# A helical minibinder on the S1 domain of a phytoplasma polyribonucleotide nucleotidyltransferase

The surface covered by the binder is a patch of β-strands and adjoining loops on the S1 motif domain of polyribonucleotide nucleotidyltransferase from Aster yellows witches'-broom phytoplasma. The strands present a tyrosine and several aliphatic side chains, while a loop along one edge carries glutamate and arginine. The binder, a 79-residue miniprotein, meets this surface with two helices and the loop that precedes them.

Target sequence: GTCYQASILRFLSDKQGKMIGAVAQVCPGIEGLIHVNKMKFQKITDVLKIGETVLVKCTKINERGRIDFLLLPKK

Starting binder sequence: SNNGRPFTPLERSQAASLRAEFRRISKKIAKEMLAEIIRDGKKNGKSKAQVEKELKRARKSMPRAFGQGIDKFNAALAQ

A model of the two together, with the target as the first chain:
Amino acid sequence: GTCYQASILRFLSDKQGKMIGAVAQVCPGIEGLIHVNKMKFQKITDVLKIGETVLVKCTKINERGRIDFLLLPKK
Amino acid sequence: SNNGRPFTPLERSQAASLRAEFRRISKKIAKEMLAEIIRDGKKNGKSKAQVEKELKRARKSMPRAFGQGIDKFNAALAQ
């Protein structure tokens, strides 16, 4: 699939404060989620910063229409 | 949504490309879900009527959800 430049908007946590992932936008109104489960062993806040431009790939769309992104290495 | 500033050319290009990919992926997911309902019904001995009911429900709900997603892209790209 196609790679996209996206900006990290915010981190998303569950009710218990457990990190779920990072919300990234391709343009205003078009967002997707980079899941922590796809980050393997890394703490997502150590890898990503709010406002950072990252490269992502669309991997899945859930039954509610939410886009899941895979974070791609820059190098 | 775009509330007060024009999208950059890159943003516009990417939104259009992602909309196309969204359509393609949602079609693939819909096909896979329908196939899984059939496969699960055969595996678990469900009646033909049960399977058809589940297929009917899935065919109704999936286009609504994916349509809402497409509406966001269309709104963003309408500028």

All structures and binding outcomes here come from computed predictions of the interface, not from measurements. Each variant is made from the running best and compared with it, beginning with the starting design.

## Helix side chains facing the strands

Leu18Asn, in the binder's first helix, makes predicted binding far weaker. Leu18 lies against Tyr4, Val26, Cys58 and Ile67 of the target, whereas the asparagine variant cannot be placed on the target with confidence. Asparagine is close to leucine in size, so the likely problem is its amide, which is costly to remove from water and bury among largely nonpolar groups. Leucine is retained.

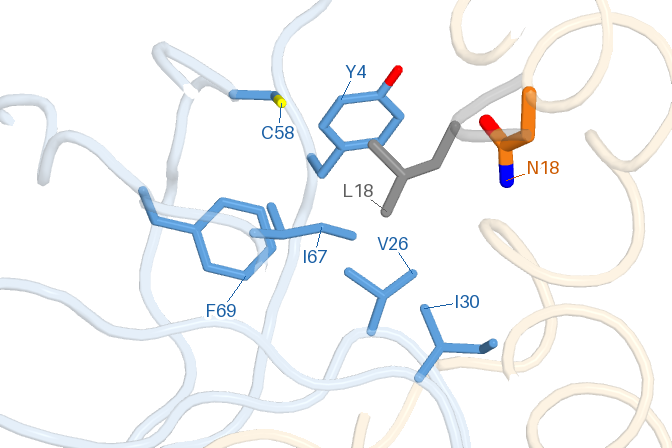
Leu18Asn laid onto the earlier design's pose, with the old side chain in gray, the new one in orange and target residues Tyr4, Val26, Ile30, Cys58, Ile67 and Phe69 in blue. The close-ups each come from a single predicted structure, whose polar contacts are dashed; the discussion ignores those that don't recur across predictions.

One turn along the same helix, Phe22Arg is expected to reduce affinity sharply. The phenylalanine ring covers target residues Ile61, Gly65 and Ile67, and with arginine no reliable binding mode emerges. Glycine leaves room for a flat ring to approach the backbone, and a flexible, charged side chain is probably a poor substitute between the isoleucines. The mutation is discarded.

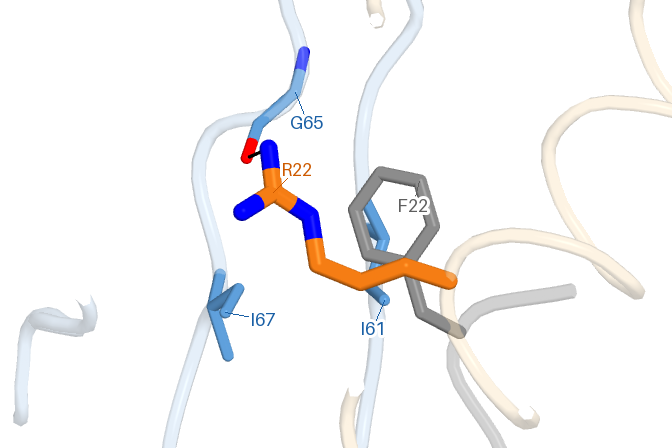
Phe22Arg beside target residues Ile61, Gly65 and Ile67.

With Phe73Ile, in the second helix, the modelled interface deteriorates severely. Phe73 rests on the target's Ile30 and Ile67, but the variant yields no trustworthy complex in which to compare contacts. Both side chains are hydrophobic, which suggests that the reach or flat face of the ring is needed as well. The starting design remains the running best.

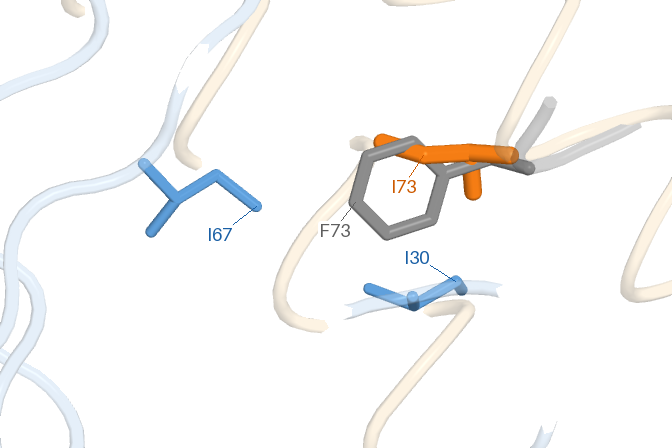
Phe73Ile with Ile30 and Ile67 of the target.

Back in the first helix, Leu18Ile sends computed binding steeply down and is not kept. Where leucine fits among target residues Tyr4, Val26, Cys58 and Ile67, its isomer leaves the binder's placement uncertain. Isoleucine branches at the β-carbon, which moves bulk toward the backbone and is somewhat less favorable in a helix. Taken with the asparagine result, this implies that the site depends on leucine's shape as well as its nonpolar character.

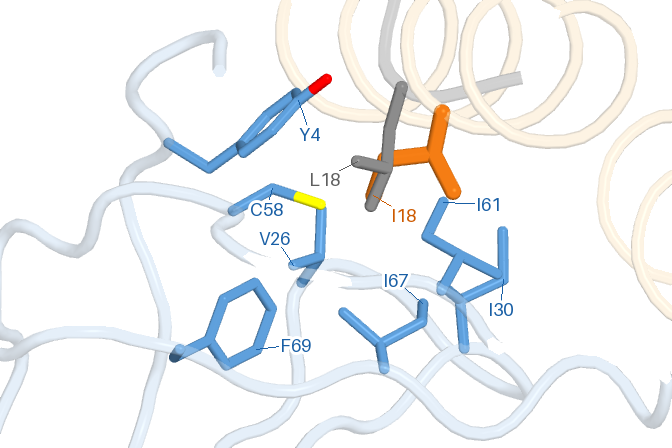
Leu18Ile among target residues Tyr4, Val26, Ile30, Cys58, Ile61, Ile67 and Phe69.

## The target's loops and their flanks

Phe7Leu, in the binder's N-terminal loop, makes predicted binding stronger and gives a new running best. Phenylalanine touches Cys27 and Pro28 of the target, while leucine touches only Cys27. Elsewhere, the hydrogen bond from binder Glu21 to target Tyr4 disappears. These losses do not explain the gain, although a smaller side chain may settle more easily at this edge.

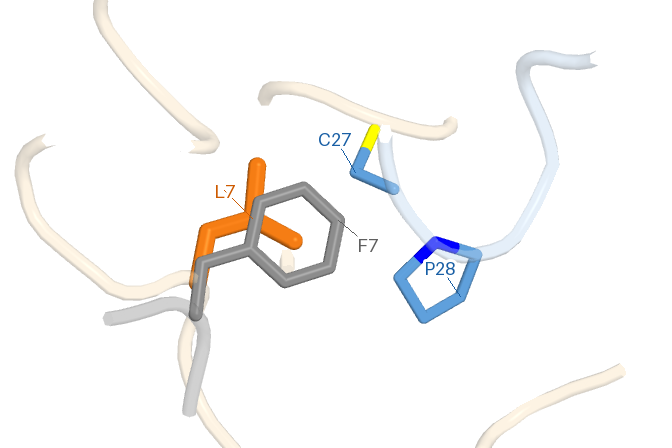
Phe7Leu next to target residues Cys27 and Pro28.

Phe22Leu is predicted to be harmful. In the running best, this first-helix ring reaches Ile61, Glu63 and Gly65 of the target, and leucine keeps only the contact with Ile61. A shorter aliphatic group apparently preserves some hydrophobic packing but cannot span the distance to the loop, so phenylalanine stays.

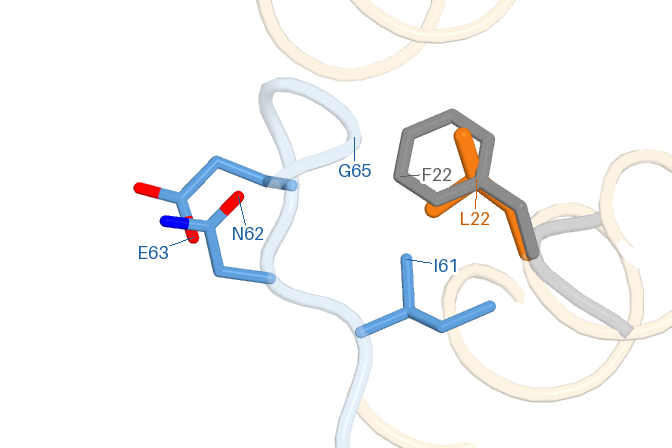
Phe22Leu with target residues Ile61, Asn62, Glu63 and Gly65.

Further along the first helix, Met33His leaves computed binding about the same. Methionine leans on the target's Glu63, whereas histidine finds no consistent partner. Packing against this charged loop residue therefore seems to contribute little, and the mutation is not carried forward.

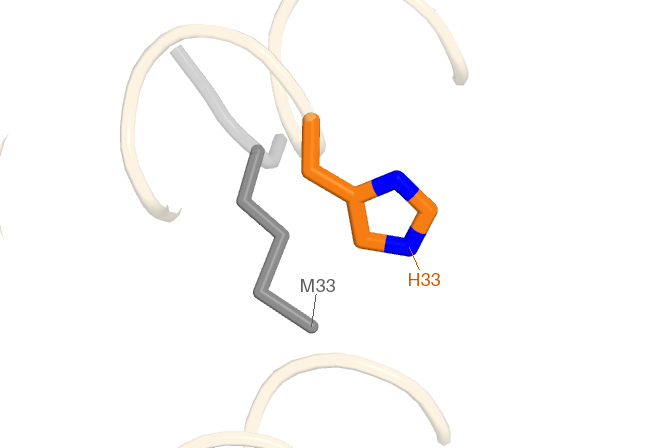
Met33His, with the earlier binder laid onto the variant's pose.

Gln68Asp, in the second helix, is predicted to be harmless but brings no clear benefit. A hydrogen bond from glutamine to target Arg64 becomes a salt bridge from aspartate. The charges are complementary, but on an exposed loop their attraction may be offset by competition from water and by the cost of restraining the arginine. The running best keeps Gln68.

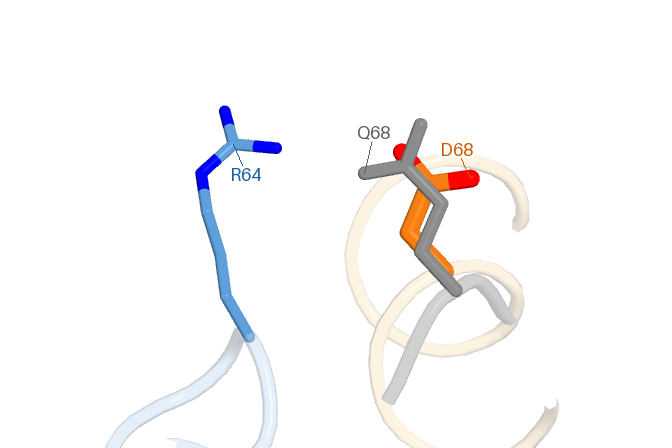
Gln68Asp and the target's Arg64.

The modelled interface improves with Phe22Tyr, which joins Phe7Leu in the running best. The ring still lies on target Ile61 and Gly65, exchanges its contact with Glu63 for one with Ile67, and now forms a hydrogen bond to the backbone of Gly65. Tyrosine plausibly suits the site because it keeps the shape of phenylalanine while adding a hydroxyl beside accessible backbone.

Other binder residues adjust as well. Glu21 regains its hydrogen bond to target Tyr4, and Phe66 comes to rest on target Ile61 and Gly65. In exchange, Leu10 and Gln14 lose their packing against the target's Gln5 and Val26, respectively, and Ser17 loses a hydrogen bond to Tyr4. The gain may thus partly reflect a small reseating of the helices.

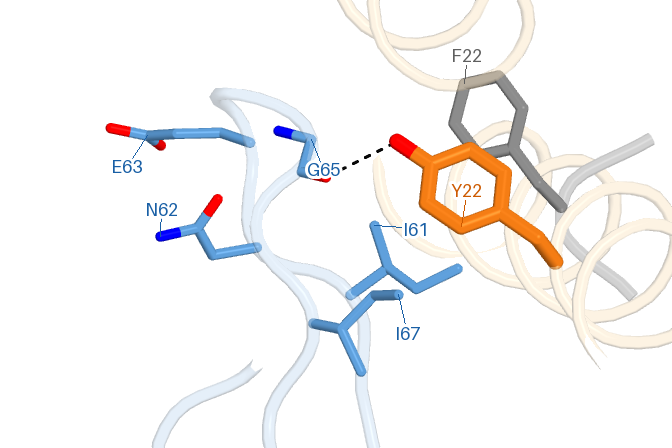
Phe22Tyr among target residues Ile61, Asn62, Glu63, Gly65 and Ile67.

Met33His, now made in the Tyr22 background, again has little effect on predicted binding. This time histidine preserves methionine's contact with target Glu63, and the binder's Met62 and Phe66 also move against that residue. Extra contact with the glutamate is apparently not enough to strengthen the interface, and Met33 is retained.

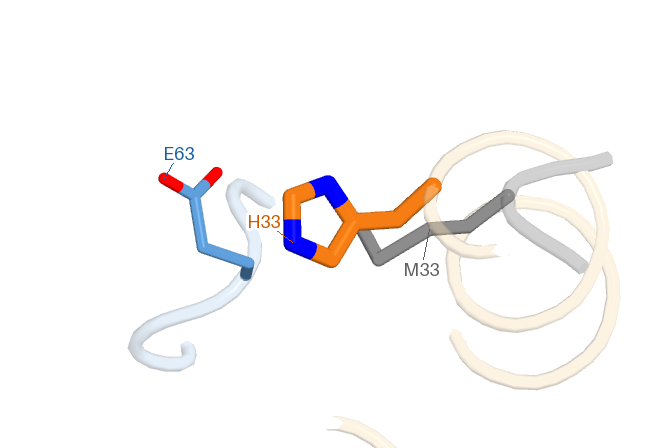
Met33His beside Glu63 of the target.

## Around Tyr4 and Ile61 of the target

Gln14Leu, early in the first helix, is expected to reduce affinity greatly. Glutamine lies along target Tyr4 and Gln5 and makes a hydrogen bond to the backbone of Gln5. The leucine variant has no dependable docked arrangement and is dropped. Because a leucine side chain cannot form that bond, the result suggests that a polar link here helps to hold the helix in register.

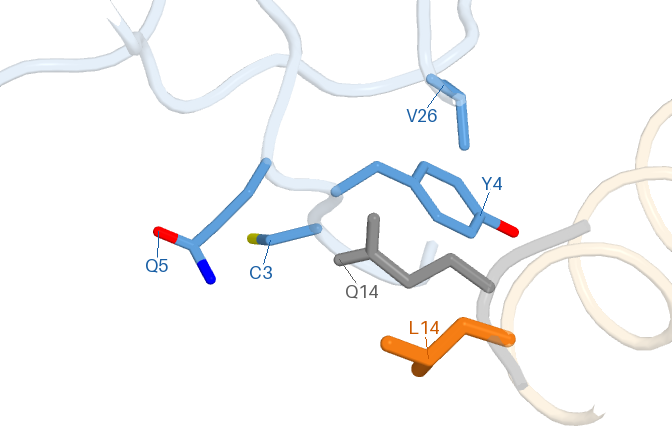
Gln14Leu laid onto the earlier design's pose, with target residues Cys3, Tyr4, Gln5 and Val26.

In the second helix, Phe66Asn makes computed binding go down markedly. Phenylalanine contacts Ile61 and Gly65 of the target, while asparagine makes no lasting contact and the binder shifts. Binder Tyr22 loses both its hydrogen bond to target Gly65 and its packing against Ile67, and binder Glu21 loses its bond to target Tyr4.

The binder's Leu10, Gln14 and Ser17 recover their earlier interactions with target Gln5, Val26 and Tyr4, but these do not compensate. Phe66 probably serves both to cover the target and to brace the arrangement in which Tyr22 fits, and it remains in the running best.

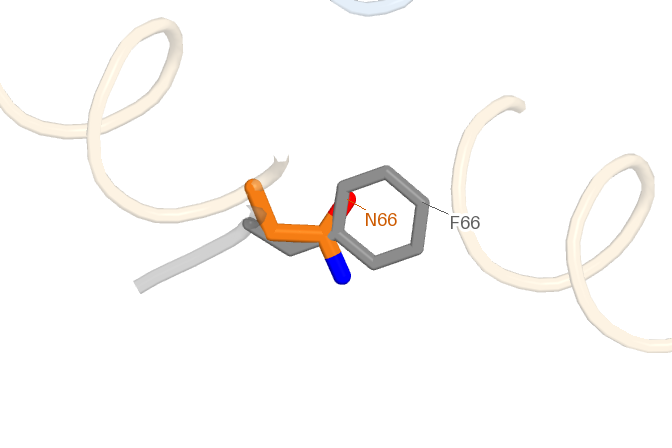
Phe66Asn, with the earlier binder superimposed on the variant's pose.

Ser17Ala leaves the modelled interface essentially as good as before. This first-helix serine only grazes Thr2 and Tyr4 of the target, and alanine stays in marginal contact with Tyr4. The hydroxyl makes no hydrogen bond to the target in this pose, which may be why it is dispensable. The running best is unchanged.

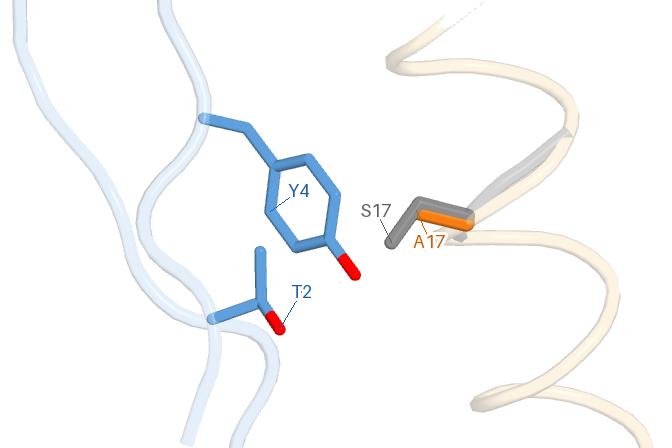
Ser17Ala near target residues Thr2 and Tyr4.

Ile29Thr, later in the first helix, is expected to enhance affinity and is carried forward. Isoleucine simply rests against target Ile61, whereas threonine forms a hydrogen bond to that residue's backbone and touches Asn62. Binder Ile25 also gains contact with target Lys60, and binder Met62 and Phe66 with target Glu63. Threonine keeps the β-branched form in a smaller side chain with a hydroxyl, which probably suits a stretch of strand whose backbone is open to a polar partner.

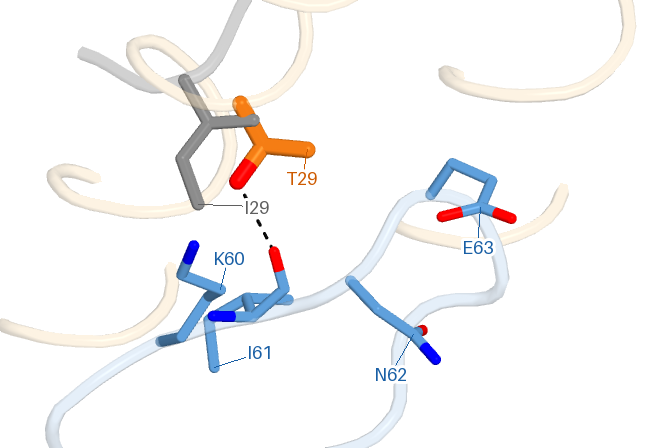
Ile29Thr with target residues Lys60, Ile61, Asn62 and Glu63.

With Gln14His, predicted binding is about as strong as in the running best. Histidine reproduces glutamine's contacts with target Tyr4, Gln5 and Val26, including the hydrogen bond to the Gln5 backbone. The contrast with leucine supports the inference that this position needs a hydrogen-bonding group of suitable reach, whether amide or imidazole. Histidine offers no clear advantage, so Gln14 stays.

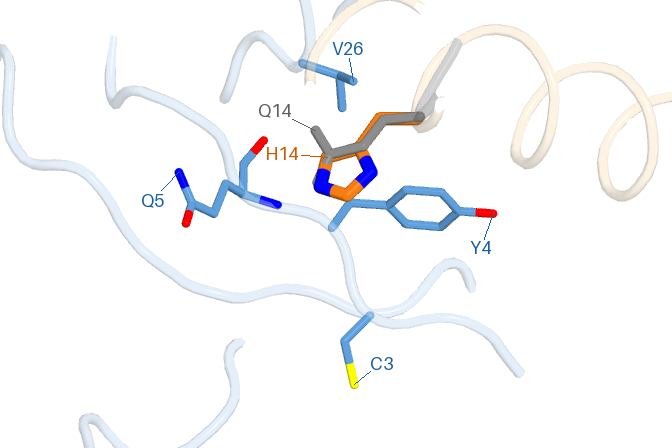
Gln14His alongside Cys3, Tyr4, Gln5 and Val26 of the target.

## The turn through target Glu63 and Arg64

Ala65Val, in the second helix, is predicted to be neutral and is not adopted. Either side chain sits against the target's Arg64, although with valine the binder's Met62 and Phe66 no longer touch target Glu63. The flexible arginine can presumably accommodate the added bulk. As with the variants at position 33, packing against Glu63 changes with little consequence.

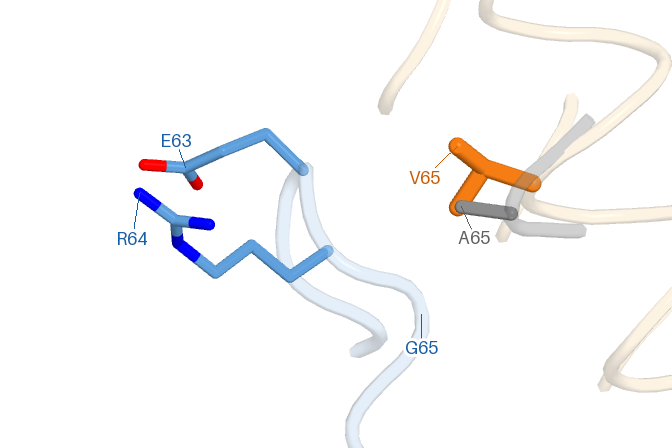
Ala65Val with target residues Glu63, Arg64 and Gly65.

Tyr22Trp, in the first helix, makes the modelled interface deteriorate substantially, and tyrosine is kept. Tryptophan retains contact with target Ile61 but gives up Gly65 and Ile67, along with the hydrogen bond to Gly65. It instead lies against Glu63 and bonds to the backbone of Asn62 and Glu63.

The disturbance extends along the helix. Binder Leu18 loses its contact with target Phe69, and both its backbone and binder Glu21 lose hydrogen bonds to target Tyr4. A new bond from binder Ser17 to Tyr4 and new packing of Glu21 against target Ile61 do not make up for this. The larger ring seems unable to occupy tyrosine's seat, and hydrogen bonds gained elsewhere appear to be no replacement for that fit.

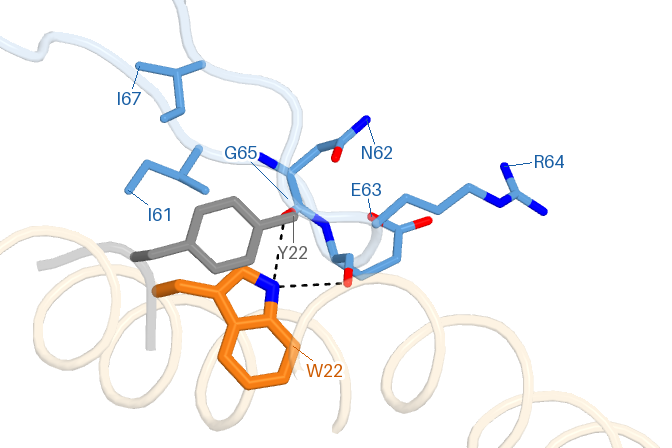
Tyr22Trp among target residues Ile61, Asn62, Glu63, Arg64, Gly65 and Ile67.

## The interface as a whole

The best design of the series is Phe7Leu/Phe22Tyr/Ile29Thr. Its predicted binding is far stronger than that of the starting design, and its interface is modelled with confidence.

Final binder sequence: SNNGRPLTPLERSQAASLRAEYRRISKKTAKEMLAEIIRDGKKNGKSKAQVEKELKRARKSMPRAFGQGIDKFNAALAQ

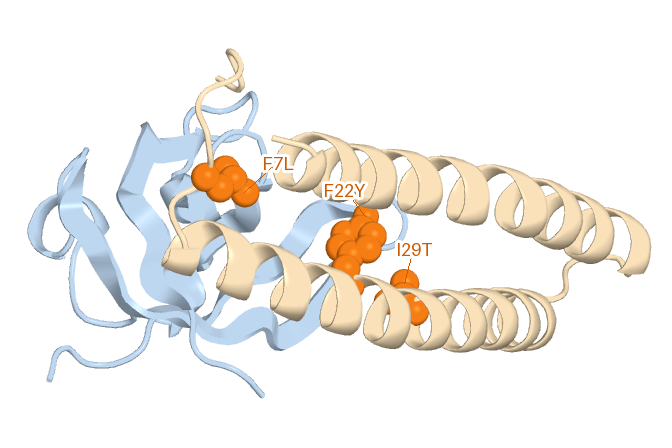
The final complex, with the target in pale blue, the binder in pale orange and the side chains of Phe7Leu/Phe22Tyr/Ile29Thr as orange spheres.

The predictions favor a closely fitted hydrophobic center built on binder positions 18, 22, 66 and 73. Leucine is preferred at 18, against the target's Tyr4, Val26, Cys58 and Phe69. Phenylalanine is preferred at 66, over target Ile61 and Gly65, and at 73, over target Ile30 and Ile67, although each is compared with only one alternative. Position 22 does best with a six-membered aromatic ring, and tyrosine outperforms phenylalanine.

Around this center, the favored side chains form hydrogen bonds to the target's backbone: glutamine or histidine at 14 to Gln5, tyrosine at 22 to Gly65, and threonine at 29 to Ile61. At the binder's edge, leucine is preferred to phenylalanine at 7, while positions 17, 33, 65 and 68 tolerate the mutations tried without clear gain, even when a salt bridge forms.

The predictions argue against asparagine at 18 or 66, isoleucine at 18 or 73, leucine at 14, and arginine, leucine or tryptophan at 22. What they reward on this target is nonpolar side chains of the right shape over the strands, bordered by polar groups that reach the backbone without disturbing that packing.